Student: The target is CutA, a divalent-cation tolerance protein from Archaea, and the binder is a nanobody. I have both sequences.
Target: MASIILSTVSKMEDAERIAEILVTERLAACVNIIGPISSVYRWKDKIEKRTELTLLIKTSRERSKSAMYRLTEIHPYEVPEAISLDTSDGSSKYLKWIEDSTVVR
Starting nanobody: QVKLQESGGGLVQPGESLTLSCAVSVRNFSKFDMGWYRQAPGKQREMVASIYVGDYTKYLDSVKGRFTVSRDNTKNTVKLQMNSLKPEDTAIYYCNAIRKLRTGEYEYWGQGTQVTVSS

The two are predicted to dock like this:
């Protein structure tokens, strides 16, 4: 019973800050920082090409909405990526660890 | 246009306190990383305290425990509470704002406010 939230930032320091906040506040069990990635997208009628970092935010389904709200509050971008994907299955010990790491205290 | 206005500087004796304030004229203040920098005569400008989006803070080691940075997103202000001031804290203090858009980064500075701690 887990969700993975996807997000993107340009700077490692923002990725690390976001990761630390979400884990410390028990909104995520783990945040993986992946990159550098190449991003290609249309913005204000122009094609942009940027180097960015992807965040994989592993949380419980129960905390997913709260984690996404917090992510948008602390994210530097005007239009932040916060997309959740529900997991269909996982190893029992890993899923329990995610649940235990994201209980409200 | 982004404008930063510092206030609260002055002359004090060692051990006294000052509160610096920075008023920021923007529409989305909560999305700015804010900071206080200082520059003493003949020295390079140095970070004193930063408060990021989401209220995450960082401090220069020599001011840790004495200075506290805070922000009020409803009033578009950043404050630096400076306690136990020492002569080495004498400098011009600058407010700094950074807006990190996906397509670029913009940095803004105030004019500075003088803090003088007499010996």
């Amino acid at each position: 019973m887990a969700s993975i939230i996807l997000s993107t930032v340009s700077k490692m320091e923002d990725a690390e800050r976001i990761a630390e906040i979400l884990v410390t506040e028990r909104l995520a069990a783990c945040v993986n920082i992946i990159g550098p990635i190449s991003s290609v997208y249309r913005w204000k009628d122009k094609i942009e090409k940027r180097t960015e970092l992807t965040l994989l935010i592993k949380t419980s389904r129960e905390r997913s909405k709260s984690a996404m709200y917090r992510l948008t509050e602390i994210h530097p971008y005007e239009v932040p990526e916060a997309i959740s994907l529900d997991t269909s299955d996982g190893s029992s010990k890993y899923l329990k660890w995610i649940e235990d790491s994201t209980v409200v205290r | 246009q982004v404008k930063l206005q510092e206030s609260g500087g002055g002359l004090v004796q060692p051990g006294e306190s000052l509160t610096l304030s920075c008023a920021v004229s923007v529409r989305n203040f909560s999305k700015f990383d804010m900071g206080w920098y200082r520059q003493a005569p003949g020295k390079q400008r140095e970070m004193v305290a930063s408060i990021y989006v989401g209220d995450y803070t960082k401090y220069l080691d020599s001011v840790k425990g004495r200075f506290t940075v805070s922000r009020d997103n409803t009033k578009n202000t950043v404050k630096l509470q400076m306690n136990s001031l020492k002569p080495e804290d004498t400098a011009i203090y600058y407010c700094n704002a950074i807006r990190k858009l996906r397509t670029g980064e913009y940095e803004y500075w105030g004019q500075g406010t003088q803090v003088t701690v007499s010996s």
How does the starting design sit?

Tutor: Residues are numbered sequentially along each chain. Every structure and outcome here is computed; the verdicts rest on predicted interfaces, not on measured affinities. In the starting pose, CDR1 and CDR2 meet the target's helices, while CDR3 reaches its strands and loops. In CDR1, the nanobody's Lys31 hydrogen-bonds to target backbone at Thr72 and His75, and its Asp33 sits near the target's Asp14, a like charge. In CDR2, Tyr52 packs on the target's Arg17, Val53 on Ile74, and Tyr56 on Arg17 and Glu20. In CDR3, Lys100 forms salt bridges with Glu13 and Asp14, Arg102 with Glu52, and Glu105 with Lys11. This is the first current lead.

Student: The first trial makes two CDR3 edits, Leu101 to Ile and Arg102 to Ser. What happens?

Tutor: Predicted binding is strongly reduced, so the starting design stays the current lead. Leu101 makes only light contact with the target's Tyr77 and Glu78. Arg102 does more, packing on Tyr41, Glu52 and Tyr77 as well as pairing with Glu52. With both edits, the model finds no reliable placement. Losing arginine's charge and length is a likely reason, but the trial doesn't separate the two edits.

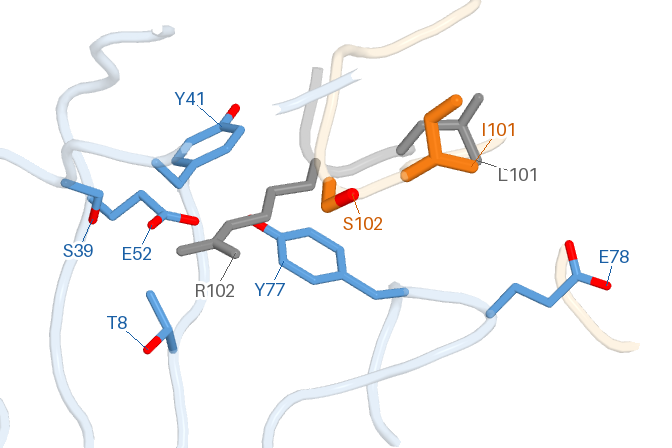
Arg102 to Ser and Leu101 to Ile near target residues Tyr41, Glu52, Tyr77 and Glu78, with the old side chain gray, the new one orange and the target blue. Dashes in these pictures mark polar contacts in a single prediction; the discussion ignores those that don't recur across predictions.

Student: Next come Val53 to Tyr and Gly54 to Ile in CDR2, together with Arg102 to Lys in CDR3. Lysine keeps the positive charge, so how does this trial fare?

Tutor: The predicted effect is negative, though less severe than in the first trial, and the lead is unchanged. Val53 was packing on the target's Ile74 while its backbone bonded to Arg17, and Gly54 lay lightly against Arg70 and Ile74. None of these contacts can be confirmed in the new model. The two larger CDR2 side chains may crowd the helix, but three edits came together and the blame can't be assigned.

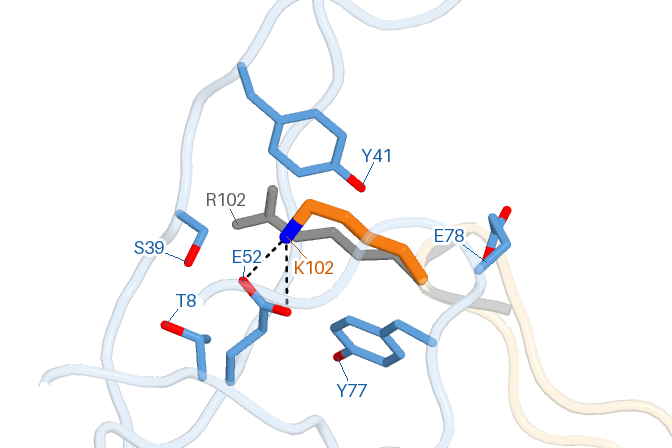
Arg102 to Lys, with target residues Tyr41, Glu52, Tyr77 and Glu78.

Student: Now Tyr56 to Trp in CDR2 and Thr103 to Ala in CDR3. What do they do?

Tutor: Predicted binding is improved, and both edits are carried forward. Trp56 keeps Tyr56's packing on the target's Arg17 and Glu20 and its hydrogen bond to Glu20, and adds packing on Glu16. Ala103 gives up contacts with Trp43 and Glu48 and the backbone bond to Arg50. Tryptophan's larger aromatic surface plausibly outweighs that loss, though the trial doesn't isolate it.

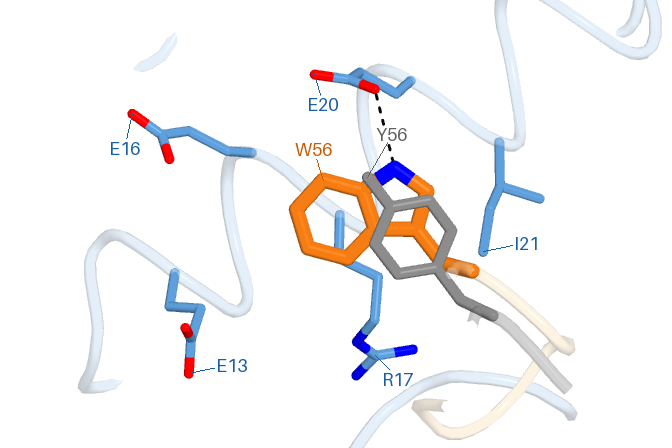
Tyr56 to Trp beside target residues Glu16, Arg17 and Glu20.

Student: On this new lead, the next trial combines Trp56 to Gln, Ala103 to Glu and Glu105 to Tyr. What is the result?

Tutor: Predicted binding is strongly reduced, and the current lead stands. Trp56 had its broad packing on the helix, and Glu105 had its salt bridge with the target's Lys11; no dependable pose shows either contact replaced. Glutamine is smaller and not aromatic, Glu103 brings a negative charge near the target's Glu48, and Tyr105 has no charge for Lys11. Any of these could contribute.

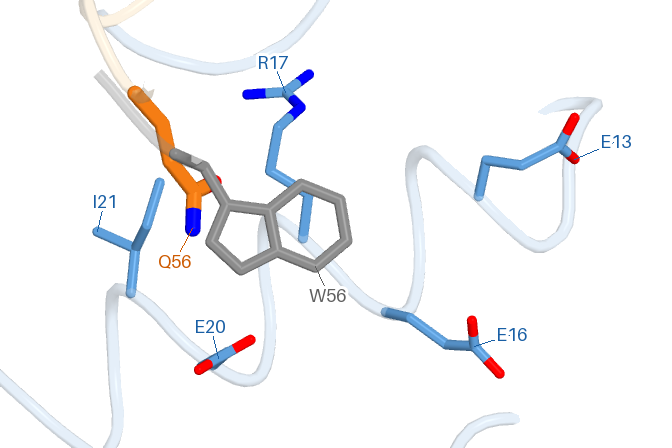
Trp56 to Gln, with target residues Glu16, Arg17 and Glu20 drawn.

Student: What about Gly54 to Arg in CDR2 with Arg99 to Leu and Lys100 to His in CDR3?

Tutor: The predicted effect is strongly negative, so nothing is carried forward. Arg99's side chain was bonded to the target's backbone at Pro76, and Lys100 was paired with Glu13 and Asp14. The edited design has no trustworthy pose. Weakening the positive charge opposite two acids is a reasonable suspect, but the edits are not tested apart.

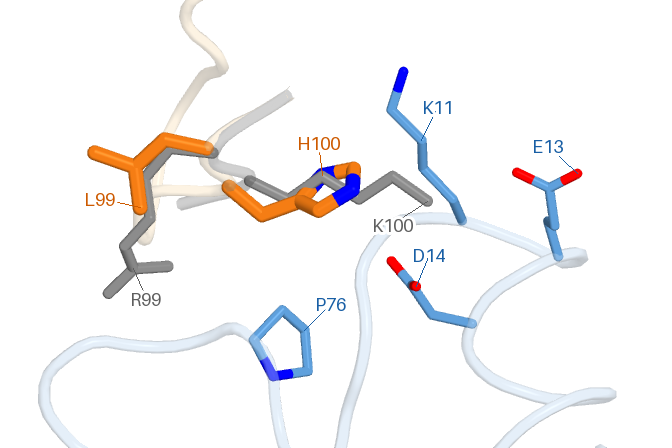
Lys100 to His and Arg99 to Leu, laid onto the earlier design's pose, near target residues Lys11, Glu13, Asp14 and Pro76.

Student: The next trial pairs Lys31 to His in CDR1 with Arg102 to Val in CDR3. Does the lead change?

Tutor: No, predicted binding is strongly reduced. Lys31 was reaching target backbone at Thr72, Glu73 and His75, while Arg102 packed on Tyr41 and Tyr77 and paired with Glu52. The model can't place the edited interface with confidence. Valine has no charge to offer Glu52, which may explain part of the drop; histidine's share is unknown.

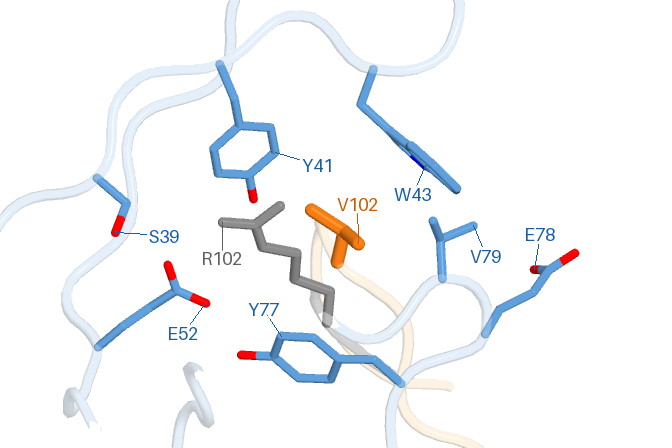
Arg102 to Val, surrounded by target residues Tyr41, Glu52, Tyr77 and Glu78.

Student: Here is a single edit: Tyr52 to Leu in CDR2. Tyr52 hydrogen-bonds to the target's Glu13 and packs on Glu13 and Arg17. What does leucine do?

Tutor: Predicted binding is essentially unchanged, and the current lead keeps Tyr52. Leu52 loses the hydrogen bond but still packs on both target residues. The inference is that side-chain bulk here counts for more than the tyrosine's polar group.

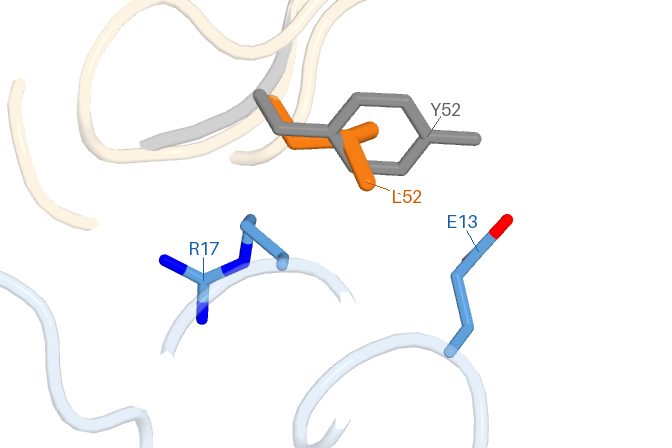
Tyr52 to Leu against target residues Glu13 and Arg17.

Student: And Tyr52 to Asn, combined with Leu101 to Ile and Ala103 to Glu?

Tutor: This trial comes out far below the lead in predicted binding, and the lead is kept. Before the edits, Tyr52 covered Glu13 and Arg17, Leu101 packed on the target's Glu78, and Ala103 lay lightly against Arg50. Afterwards no contact can be assigned with confidence. Asparagine is smaller than tyrosine, and Glu103 again adds negative charge near Glu48, but the trial can't say which edit matters most.

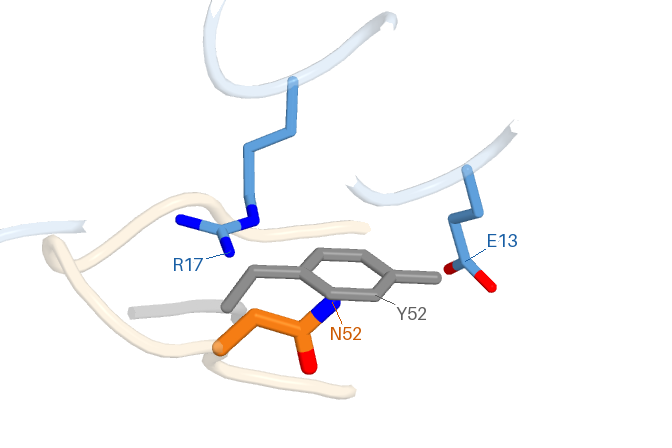
Tyr52 to Asn, with target residues Glu13 and Arg17.

Student: Two neighbors in CDR3 change next: Lys100 to Gly and Leu101 to His. How do they fare?

Tutor: The predicted effect is negative, and large; the lead remains. Lys100's salt bridges with Glu13 and Asp14 can't form from glycine, which has no side chain. That is a likely cause, though Leu101's packing on Glu78 was put at risk in the same trial, and the model offers no firm pose.

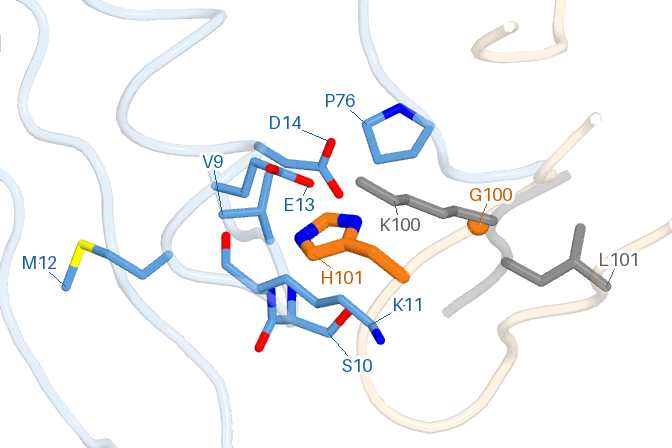
Leu101 to His and Lys100 to Gly, laid onto the earlier design's pose, near target residues Lys11, Glu13, Asp14 and Pro76.

Student: Asp33 sits near the target's Asp14, a like charge. Does Asp33 to Asn help when it comes with Arg99 to Gln and Arg102 to Ser?

Tutor: Not in this company: predicted binding is strongly reduced, and the lead holds. Asn33 removes the like charge, but the same trial removes two positive charges, at Arg99 beside Pro76 and at Arg102 beside Glu52. Those losses may hide any benefit from Asn33, which stays untested on its own. The new pose is unreliable.

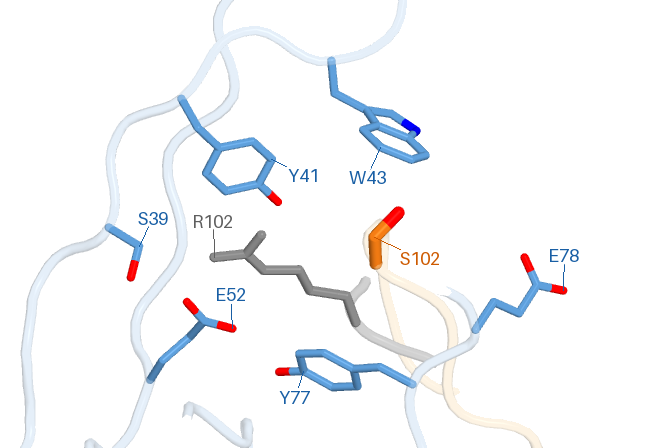
Arg102 to Ser, with target residues Tyr41, Trp43, Glu52 and Tyr77.

Student: What follows from Arg102 to Leu with Glu105 to Tyr?

Tutor: A large drop in predicted binding, with no change of lead. Both edits take away a charged partner: Arg102 for the target's Glu52, and Glu105 for its Lys11. Leucine keeps some bulk but can't form a salt bridge, which fits the result. No settled pose emerges, and the two effects stay entangled.

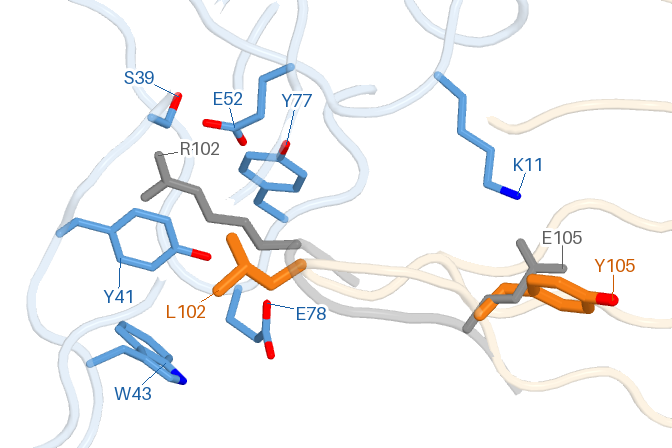
Arg102 to Leu and Glu105 to Tyr, laid onto the earlier design's pose, near target residues Lys11, Tyr41, Glu52 and Tyr77.

Student: Next, Lys31 to Leu in CDR1 joins Arg102 to His in CDR3. What is predicted?

Tutor: Binding is predicted to be strongly reduced, so the lead survives. Leu31 can't make the side-chain hydrogen bonds that Lys31 made to target backbone at Thr72, Glu73 and His75. Histidine is shorter than arginine and usually carries less charge, so it is probably a poorer partner for Glu52. The model gives no clear replacement contacts, and the edits aren't separated.

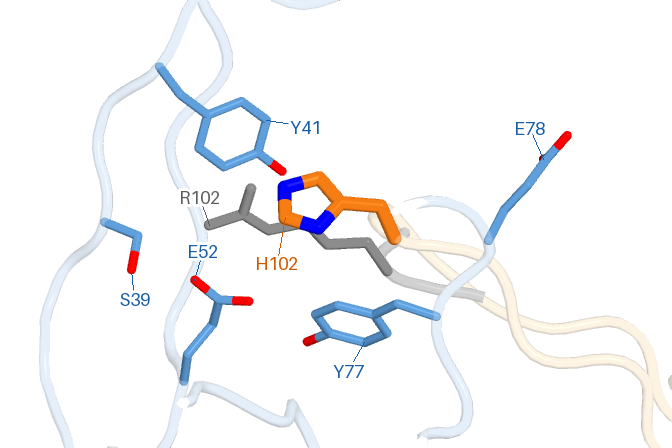
Arg102 to His among target residues Tyr41, Glu52, Tyr77 and Glu78.

Student: Now Arg102 to Thr is made alone. What does that isolate?

Tutor: It isolates the cost of losing Arg102: predicted binding is strongly reduced, and the lead stays. Arg102 packed on the target's Tyr41 and Tyr77 and held a salt bridge with Glu52. Threonine is small and uncharged, so it can't supply that pairing, and the model no longer finds a convincing pose.

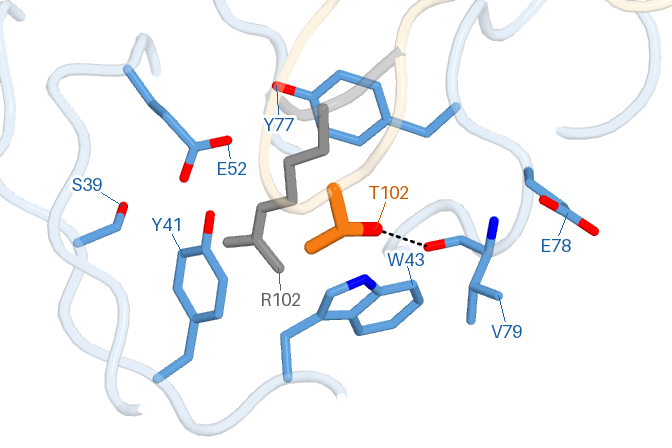
Arg102 to Thr, with target residues Tyr41, Trp43, Glu52 and Tyr77.

Student: The next trial has Tyr52 to Ser with Arg99 to His. What changes?

Tutor: Predicted binding is reduced, and neither edit is kept. Ser52 still touches Arg17 but loses Glu13. His99 trades the bond to Pro76's backbone for one to the target's Glu78. Elsewhere, Lys100 loses its salt bridge with Glu13 and Trp56 its hydrogen bond to Glu20, while Asn28 gains one to Glu78. Serine's small size may be part of the cause, but the edits share the blame.

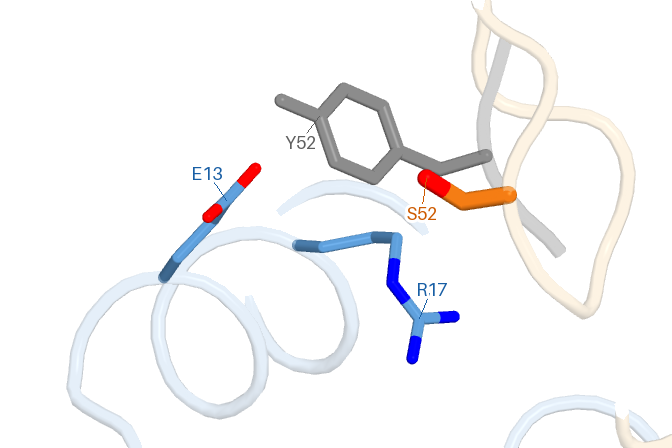
Tyr52 to Ser beside target residues Glu13 and Arg17.

Student: Tyr52 to Gly, on its own?

Tutor: The predicted effect is strongly negative, and Tyr52 stays in the lead. Glycine has no side chain to cover Glu13 and Arg17, which fits the leucine result, where bulk remained and little changed. The model finds no dependable pose.

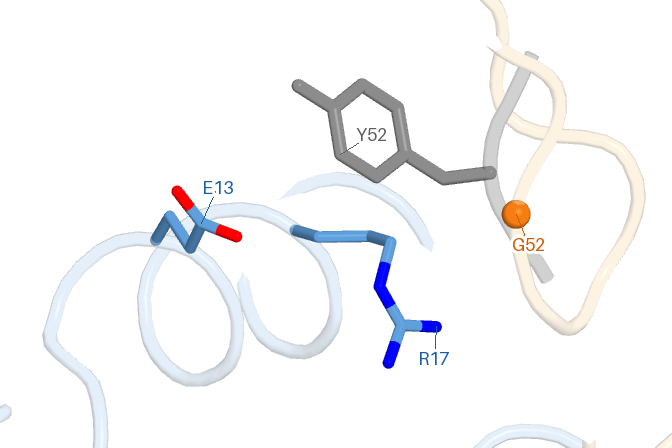
Tyr52 to Gly, with target residues Glu13 and Arg17.

Student: And Tyr52 to Thr, also alone?

Tutor: Predicted binding is reduced again, though less sharply than with glycine, and the lead is unchanged. Threonine has a hydroxyl but much less bulk than tyrosine or leucine, so it probably covers Glu13 and Arg17 poorly. The uncertain pose prevents a direct check.

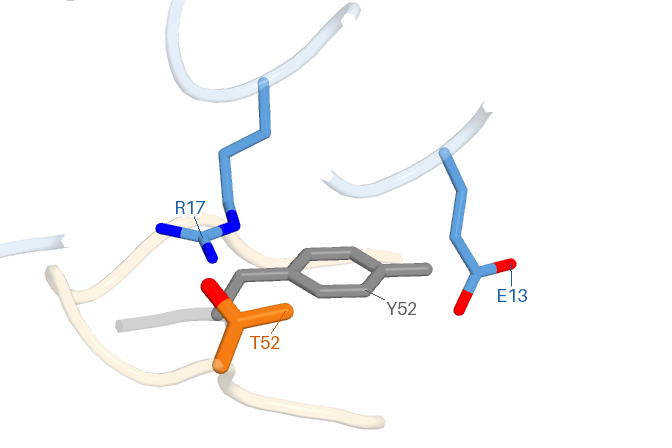
Tyr52 to Thr near target residues Glu13 and Arg17.

Student: Leu101 to Phe is the next single edit. Leu101 packs on the target's Glu78. What does phenylalanine do?

Tutor: Predicted binding is improved, and Phe101 joins the lead. It still packs on Glu78, while Lys100 gains packing on Pro76 and Arg102 gains a backbone hydrogen bond to Glu78. There are losses too: Lys31's bond to His75, Arg99's to Pro76, and Lys100's salt bridge with Glu13. The larger aromatic ring may suit this spot better, but the contacts alone don't settle why the gains win.

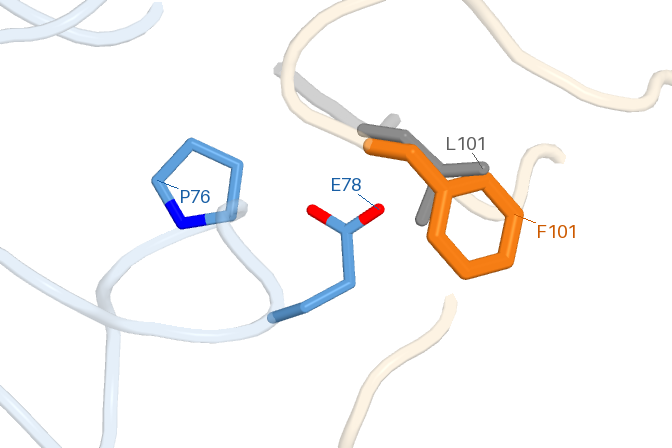
Leu101 to Phe, with target residues Pro76 and Glu78.

Student: On that lead, three edits arrive together: Lys31 to Arg in CDR1, then Val53 to Ile and Gly54 to Ala in CDR2. What is their effect?

Tutor: The predicted effect is positive, and all three are carried forward. Arg31 bonds to target backbone at Glu73 and His75, where Lys31 had Thr72 and Glu73. Ile53 keeps its backbone bond to Arg17 and now packs on Arg17 as well as Ile74. Ala103 regains packing on Glu48 and the backbone bond to Arg50. Against that, Tyr52 and Lys58 lose their contacts with Glu13. Isoleucine's extra bulk is a plausible help, but no edit can claim the credit.

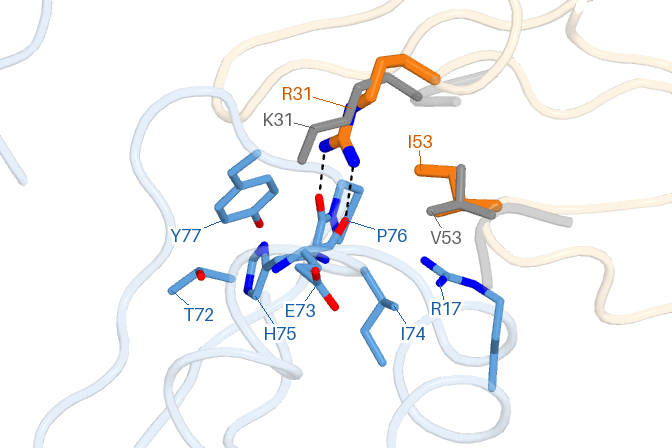
Val53 to Ile and Lys31 to Arg near target residues Arg17, Glu73, Ile74 and His75.

Student: Then Ala54 to Gly comes with Arg102 to Met. Where does that land?

Tutor: Far below the current lead in predicted binding, so Ala54 and Arg102 both stay. Ala54 only lightly touched the target's Ile21 and Ile74, whereas Arg102 packed on Tyr41 and Tyr77 and paired with Glu52. Methionine is long but uncharged, so the lost salt bridge is the likelier reason, though the edits were made together. The pose is not reliable.

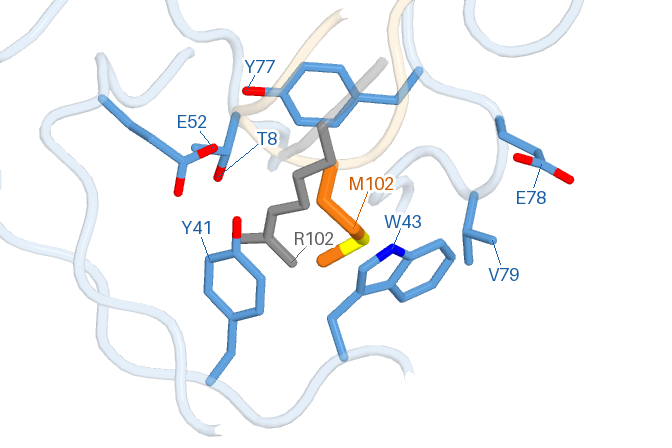
Arg102 to Met, with target residues Tyr41, Glu52, Tyr77 and Glu78.

Student: Which design stands at the end?

Tutor: The last lead, carrying Arg31, Ile53, Ala54, Trp56, Phe101 and Ala103. Its predicted binding is far better than the starting design's, and its modelled interface is confident. Whether it really binds is unknown.
Final nanobody: QVKLQESGGGLVQPGESLTLSCAVSVRNFSRFDMGWYRQAPGKQREMVASIYIADWTKYLDSVKGRFTVSRDNTKNTVKLQMNSLKPEDTAIYYCNAIRKFRAGEYEYWGQGTQVTVSS

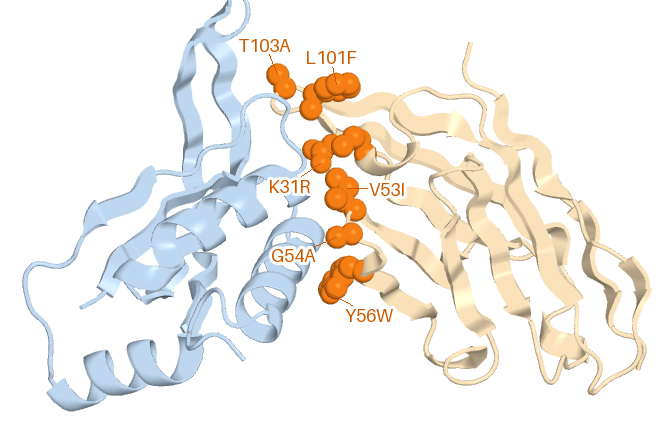
The whole final complex, with the target pale blue, the binder pale orange and the side chains that differ from the start shown as orange spheres.

Student: So what does this target want from a binder?

Tutor: The predictions favor arginine at 102 most clearly. It sits between the target's Tyr41 and Tyr77 and pairs with Glu52; every replacement lowered predicted binding, and threonine did so alone. At 52, they favor a bulky side chain over Glu13 and Arg17: leucine matched tyrosine, while glycine and threonine each fell short alone. At 101, phenylalanine against Glu78 is the one single edit that helped.

Other lessons carry more doubt, because edits came together. The predictions favor a broad aromatic at 56 along the helix, isoleucine at 53 against Ile74, a long, positively charged side chain at 31 for the backbone near His75, and lysine at 100 facing Asp14. Small alanine is accepted at 103, while glutamate there appeared only in trials that failed badly. Replacing Glu105, which can pair with Lys11, also looks risky. Asp33, near Asp14, remains an open question. Overall, the predictions advise against giving up positive charge opposite the target's acids, or bulk over its helix.